Client: My target is a PLD-like domain-containing protein from Bacteroidota: MKTNNIIGTIEISHEIENLIQDSFRTLIFVSPYLKITERIKSKLSIHLPKIDNCFFIYRKSELRNSERLWLESFSNIHLIEVKNLHSKVYLNDNKCILTSMNFYEYSQINNFEIGIIIDRKNDKESFEGVIEQILLMTKLSSNNIALQKELDKLSDFSAGKLFLEIRRITSENRLKDYENFCNEVRKIINIEINELYEDGSAILRRADLGQERYLKVFNTLK
The starting design is a 66-residue minibinder: MSREEMTRAEQVKEDYEELATIIMAMIDYAIDKGNYEKADELMEALKLLTDFYEEEMKEIEEEEKQ

In silico complex, binder last:
């Protein structure tokens, strides 16, 4: 039985490959710099057809054209640029690696790297905290909708996402049109109820049956 | 009454009541499951929605006085 989750350079490389191999729905790679070696291309090609979506989140202007062209050849790989990115985080449906190591930089034999493995089953709170940070670092990206949908599916923090999205829209004043604001809130609620709750129909039934009582709480003023 | 027969103020209120009712049902559900952290976060979402609703109603009243 492993008694600690702190790992070094060699084990980090192996655990990243295990993340790819063990994914059944979602892969997320956060790294300022991306190098896709032939070994990694082979492993990704084998496993990408078995999962829903794979995300590469990288620092703006740091993705080489050869890497971009190869990654874009897959319809379920999503590239997300982030300004000022310095984090290195690799995760799948069940596990996260927080580390000093950039994605697939093997030339670091003479570098000491450190990492921590966060298993969703054993440390749900830390895993969800990482998800929240990925949402925050990508919130200004114009192409992050697919990522937000997949992270919502990954986590029990779906209610936290609703709050974050509503706060973002409200505090940034980007939707000064109330009708559009309500439409966006409705979309977020529909996603949360239909995709993230095991018994979403129970929530809608509560809303229907309790409407009169709920409305008395909020708007008997007129 | 169909939405096209409503005034703008009535449409704004209907949208608010629909969404607020669902969020409150989600809060009740979270409390029943003992997930009080989720319930608190949903209450913040409801507050943000309510604040925007109140601002919109105020703007409608001001426009009707012009």
């Amino acid at each position: 039985m492993k008694t600690n989750n702190i790992i070094g350079t060699i084990e980090i490389s192996h655990e990243i490959e295990n993340l790819i191999q063990d994914s059944f729905r979602t892969l997320i790679f956060v790294s300022p710099y991306l190098k896709i070696t032939e070994r990694i291309k082979s492993k990704l090609s084998i496993h990408l057809p078995k999962i829903d979506n794979c995300f590469f989140i990288y620092r703006k202007s740091e993705l080489r054209n050869s890497e971009r062209l190869w990654l874009e050849s897959f319809s379920n790989i999503h590239l997300i640029e982030v300004k000022n990115l310095h984090s290195k985080v690799y995760l799948n449906d069940n596990k996260c690696i927080l580390t000093s190591m950039n994605f697939y930089e093997y030339s670091q034999i003479n570098n000491f790297e450190i990492g921590i493995i966060i298993d969703r089953k054993n440390d749900k709170e830390s895993f969800e905290g990482v998800i929240e940070q990925i949402l925050l670092m990508t919130k200004l990206s114009s192409n992050n909708i697919a990522l937000q949908k997949e992270l919502d599916k990954l986590s029990d923090f779906s209610a936290g996402k609703l709050f974050l999205e509503i706060r973002r829209i409200t505090s940034e004043n980007r939707l000064k049109d109330y009708e559009n604001f309500c439409n966006e809130v409705r979309k977020i609620i529909n996603i949360e109820i239909n995709e993230l709750y095991e018994d979403g129909s129970a929530i809608l039934r509560r809303a229907d049956l309790g409407q009169e009582r709920y409305l008395k709480v909020f708007n008997t003023l007129k | 009454m169909s939405r096209e027969e409503m005034t703008r103020a009535e449409q704004v209120k209907e949208d608010y009541e629909e969404l607020a009712t669902i969020i409150m049902a989600m809060i009740d559900y979270a409390i029943d499951k003992g997930n009080y952290e989720k319930a608190d976060e949903l209450m913040e979402a409801l507050k943000l929605l309510t604040d925007f609703y109140e601002e919109e109603m105020k703007e409608i009243e001001e426009e009707e006085k012009q």
How does it sit?

Consultant: Two binder helices lie against a mostly helical surface. Residues numbered above 66 are the target's; the others I mention are the binder's. On helix 1, L19 rests against C182, V185 and R186, A25 meets R206, A207 and Y214, and acidic side chains pair with R186, R206 and R213. Helix 2 runs from F163 toward Y178, which V12, F52, Y53 and E56 surround. All structures and outcomes here are computed predictions, not laboratory measurements.

Client: What does the first round, V12A+A45K+Y53M, do?

Consultant: Predicted binding is much weaker, with no reliable placement of the binder. V12 and Y53 both lay against Y178, and A45 faced F163, where a long, charged lysine may fit poorly. The three effects can't be separated.

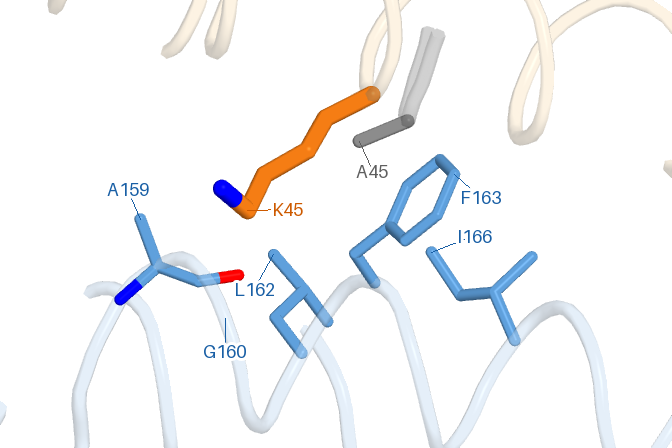
A45K near target L162, F163 and I166, with the old side chain gray, the new one orange and target residues blue. Here and below, any dashes link polar atoms that lie close in one sampled model; the discussion ignores those that don't recur across predictions.

Client: And I23M+E56L?

Consultant: Again, far weaker predicted binding. I23 touched I189 and E56 touched Y178, but the variant has no dependable pose, so its contacts can't explain the loss.

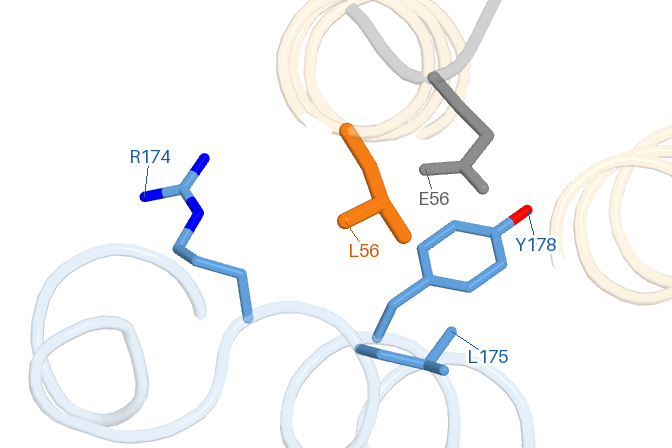
E56L beside target R174, L175 and Y178.

Client: What about D15G+E17K+M24K?

Consultant: Predicted binding weakens. The pose shifts, G15 lacks the salt bridge to R186, and neither lysine keeps the old contacts, E17's with L215 or M24's with Y214 and F218. Those largely nonpolar partners probably offer lysine little.

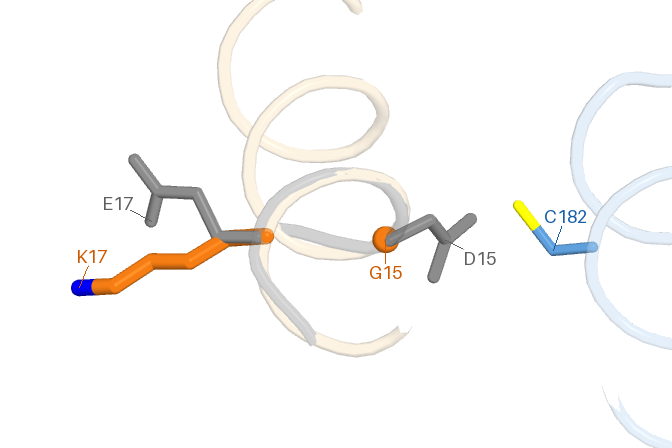
D15G and E17K with target C182, the old binder overlaid on the new pose.

Client: How does A30Q+K38Y+E55K fare?

Consultant: Predicted binding is stronger, making this the running best. Q30 lies against Y197 and hydrogen-bonds to it, where alanine had no lasting contact. Y38 trades lysine's hydrogen bond to Y197 for one to E192, and its ring meets F157. Position 55 stays unengaged, so the other two look likelier contributors, though neither is isolated.

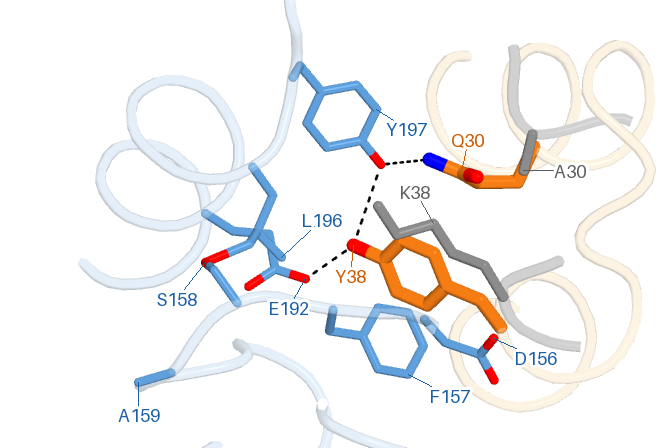
K38Y and A30Q among target F157, E192 and Y197.

Client: From there, Y29L+L48Y+F52Y?

Consultant: Binding is predicted to be much weaker. L29 keeps the same partners, Y48 presses more fully on I166 and R167, and Y52 exchanges K176 for T170. Elsewhere, Y178 loses its hydrogen bond with V12 and its contact with Y53, but this hardly explains so large a drop.

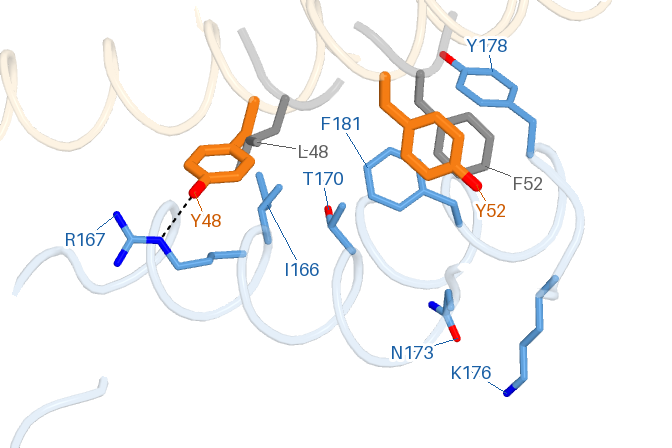
F52Y and L48Y near target I166, R167, Y178 and F181.

Client: What does A25G do alone?

Consultant: It makes predicted binding weaker. Alanine nestled against R206, A207 and Y214; glycine only grazes I203, R206 and A207, and other helix 1 contacts fall away. The methyl group probably both fills a small space and steadies the helix.

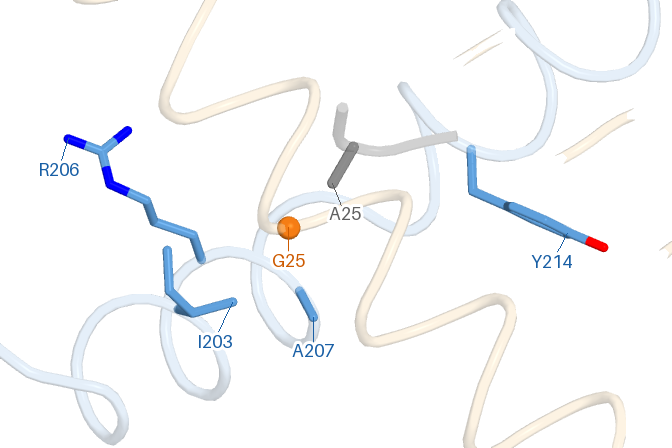
A25G facing target I203, R206, A207 and Y214.

Client: And L19P+Y29F+A45S?

Consultant: Much weaker predicted binding, and no trustworthy pose. Proline probably distorts helix 1 where L19 met C182, V185 and R186, though removing a hydroxyl near Y197 or adding one near F163 could also matter.

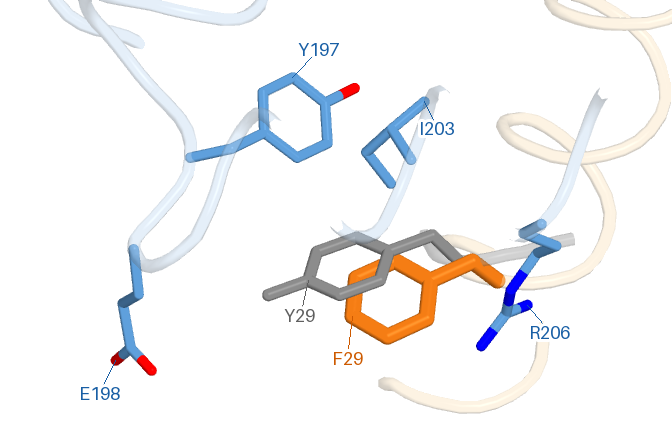
Y29F near target Y197, I203 and R206, overlaid on the earlier pose.

Client: What happens with E18W+A25E+E54W?

Consultant: Predicted binding becomes far weaker, leaving the placement uncertain. Tryptophan can't replace E18's salt bridge to R186, and glutamate may crowd A25's niche. E54 only brushed K222.

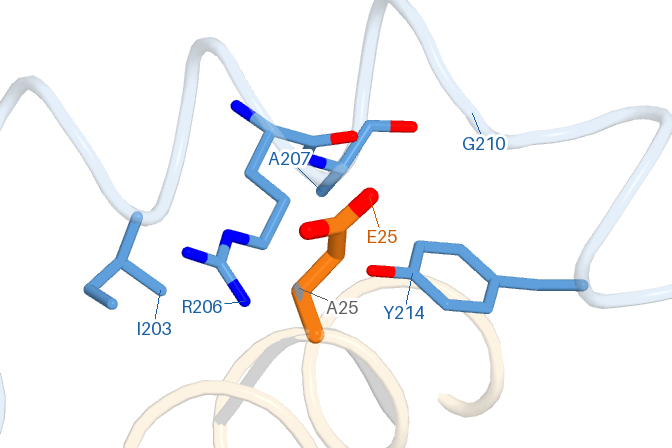
A25E near target R206, A207 and Y214, overlaid on the earlier pose.

Client: How about V12Y+L19S+D32A?

Consultant: This too is much weaker in predicted binding, without a settled pose. Small, polar serine probably can't fill L19's space, alanine gives up D32's salt bridge to R206, and tyrosine adds bulk where V12 met Y178.

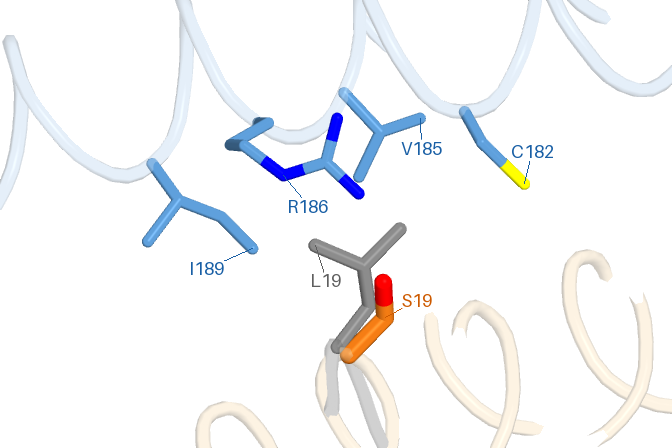
L19S near target C182, V185 and R186, overlaid on the earlier pose.

Client: And L19I+Y38F+E56D?

Consultant: Predicted binding is far weaker, although each substitution is conservative. No reliable pose emerges. Isoleucine branches closer to the backbone than leucine, phenylalanine lacks the hydroxyl that bonded to E192, and aspartate shortens the reach toward Y178. Any of them might contribute.

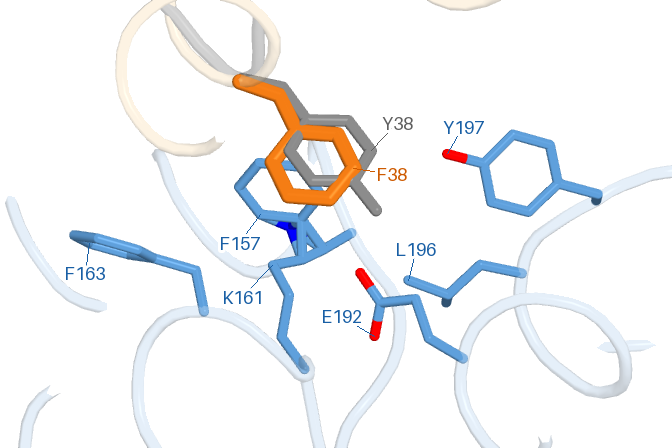
Y38F near target F157, E192 and Y197, overlaid on the earlier pose.

Client: What comes of E44A+L48E?

Consultant: Stronger predicted binding, so both join the running best. L48 only skimmed the target, whereas E48 lies along F163, I166 and R167 and forms a salt bridge with that arginine. A44 still touches F163. The new charge pair plausibly helps outweigh the loss of D15's salt bridge and V12's hydrogen bond.

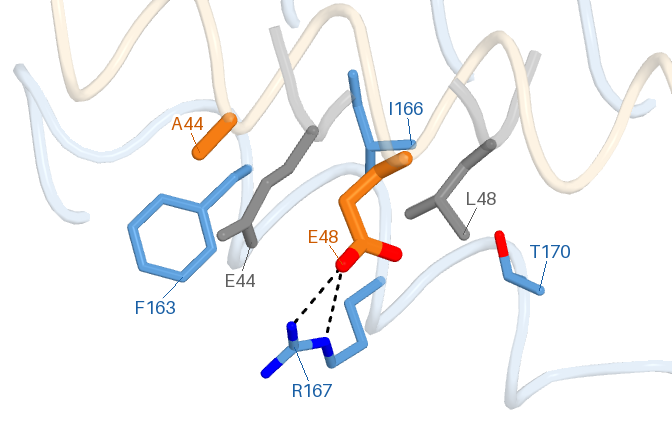
L48E and E44A beside target F163, I166 and R167.

Client: What about E56V?

Consultant: Predicted binding strengthens, and the substitution is kept. Valine retains the Y178 contact and adds L175. F52 and E59 now also reach L175, while R8 hydrogen-bonds to its backbone. A compact nonpolar side chain seems to help this target loop settle against the binder.

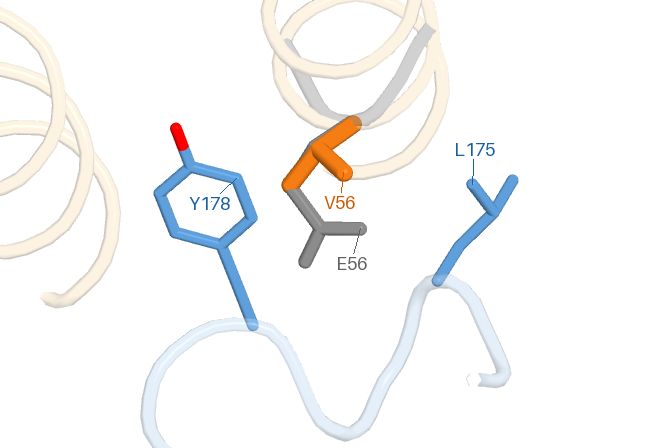
E56V with target L175 and Y178, the old binder overlaid on the new pose.

Client: And L19K+K33Q+E37R?

Consultant: The prediction is much weaker binding, with no dependable placement. K33 and E37 had no lasting target contacts, so suspicion falls on putting a positive charge in L19's spot beside V185 and R186.

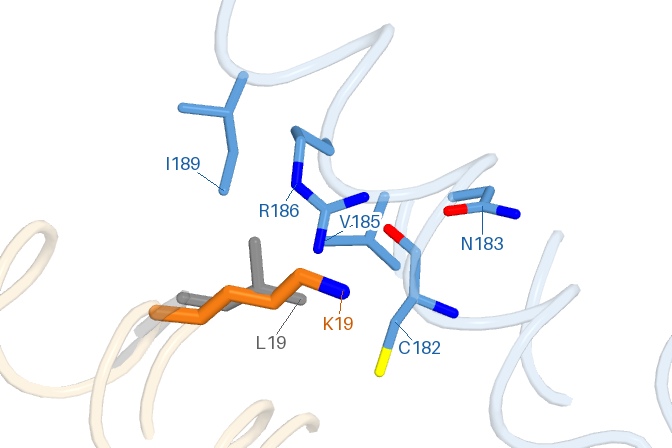
L19K near target C182, V185 and R186, overlaid on the earlier pose.

Client: How does E48T compare?

Consultant: Predicted binding is weaker. Threonine touches I166 and R167 but loses the salt bridge and the F163 contact, and Y53 leaves Y178. This single substitution supports a role for glutamate's charge and reach.

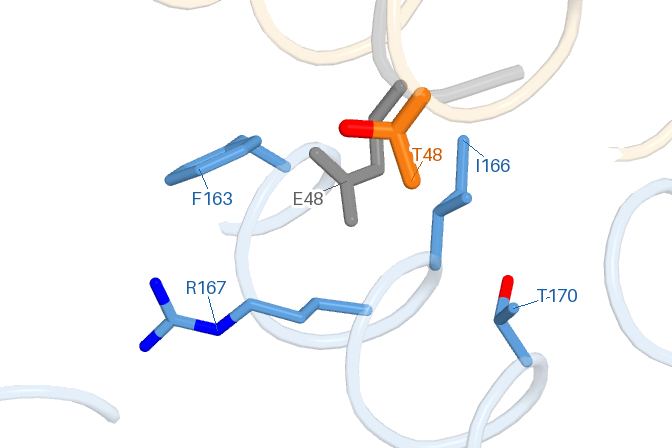
E48T beside target F163, I166 and R167.

Client: What does V12L+Y38E+E59Q give?

Consultant: Far weaker predicted binding. L12 leaves Y178 and just brushes C182. E38 hydrogen-bonds to A159's backbone but gives up F157, Y197 and E192, whose charge may repel it. Q59, R8 and F52 all lose L175, so both ends of the interface suffer.

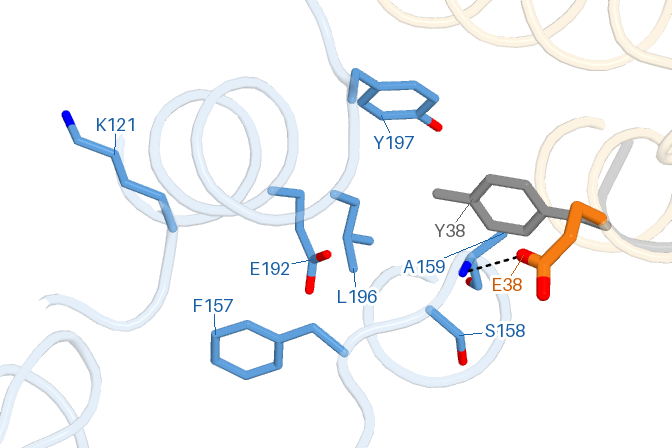
Y38E among target F157, A159, E192 and Y197.

Client: And R3H+Y16F+L49A?

Consultant: Predicted binding weakens sharply, and the pose is unresolved. R3 and Y16 made only glancing contacts, whereas L49 sat against F181. Alanine may leave a gap there, though this round doesn't isolate it.

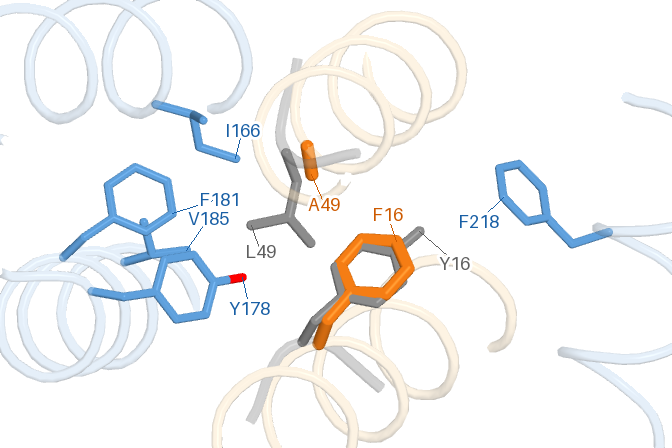
L49A and Y16F near target Y178, F181 and F218, overlaid on the earlier pose.

Client: What about A45H+E59D?

Consultant: Binding is predicted to be far weaker, with no credible pose. Histidine may be too bulky where A45 met L162 and F163, and aspartate may fall short of E59's partner, L175.

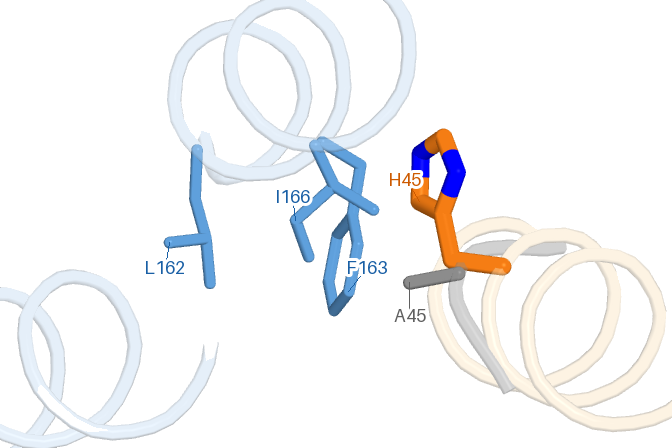
A45H beside target L162, F163 and I166.

Client: Which design comes out best overall?

Consultant: The one carrying A30Q+K38Y+E44A+L48E+E55K+E56V. Its predicted binding is much stronger than the starting design's, and its interface is confidently modelled. Its sequence is: MSREEMTRAEQVKEDYEELATIIMAMIDYQIDKGNYEYADELMAALKELTDFYEKVMKEIEEEEKQ

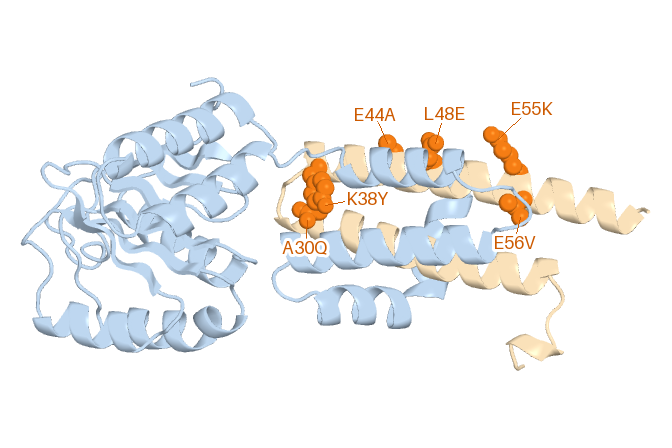
The final complex, with the target pale blue, the binder pale orange and side chains that differ from the start as orange spheres.

Client: So what does this target want from a binder?

Consultant: The predictions favor a closely fitted nonpolar core with polar partners around it. Single substitutions give the clearest preferences: alanine over glycine at 25, glutamate over threonine at 48 beside R167, and valine over glutamate at 56 against L175 and Y178.

Less directly, the combined rounds favor leucines at 19 and 49, a small residue at 45, and V12, F52 and Y53 around Y178. They also favor Q30 for hydrogen bonding to Y197, and Y38 for offering F157 a ring and E192 a hydroxyl. Acidic E18 and D32 complement R186 and R206.

The predictions discourage bulk at 25 or 45, lysine at 24, and replacing L19, even with isoleucine. Those warnings remain inferences, because each comes from rounds with several substitutions at once.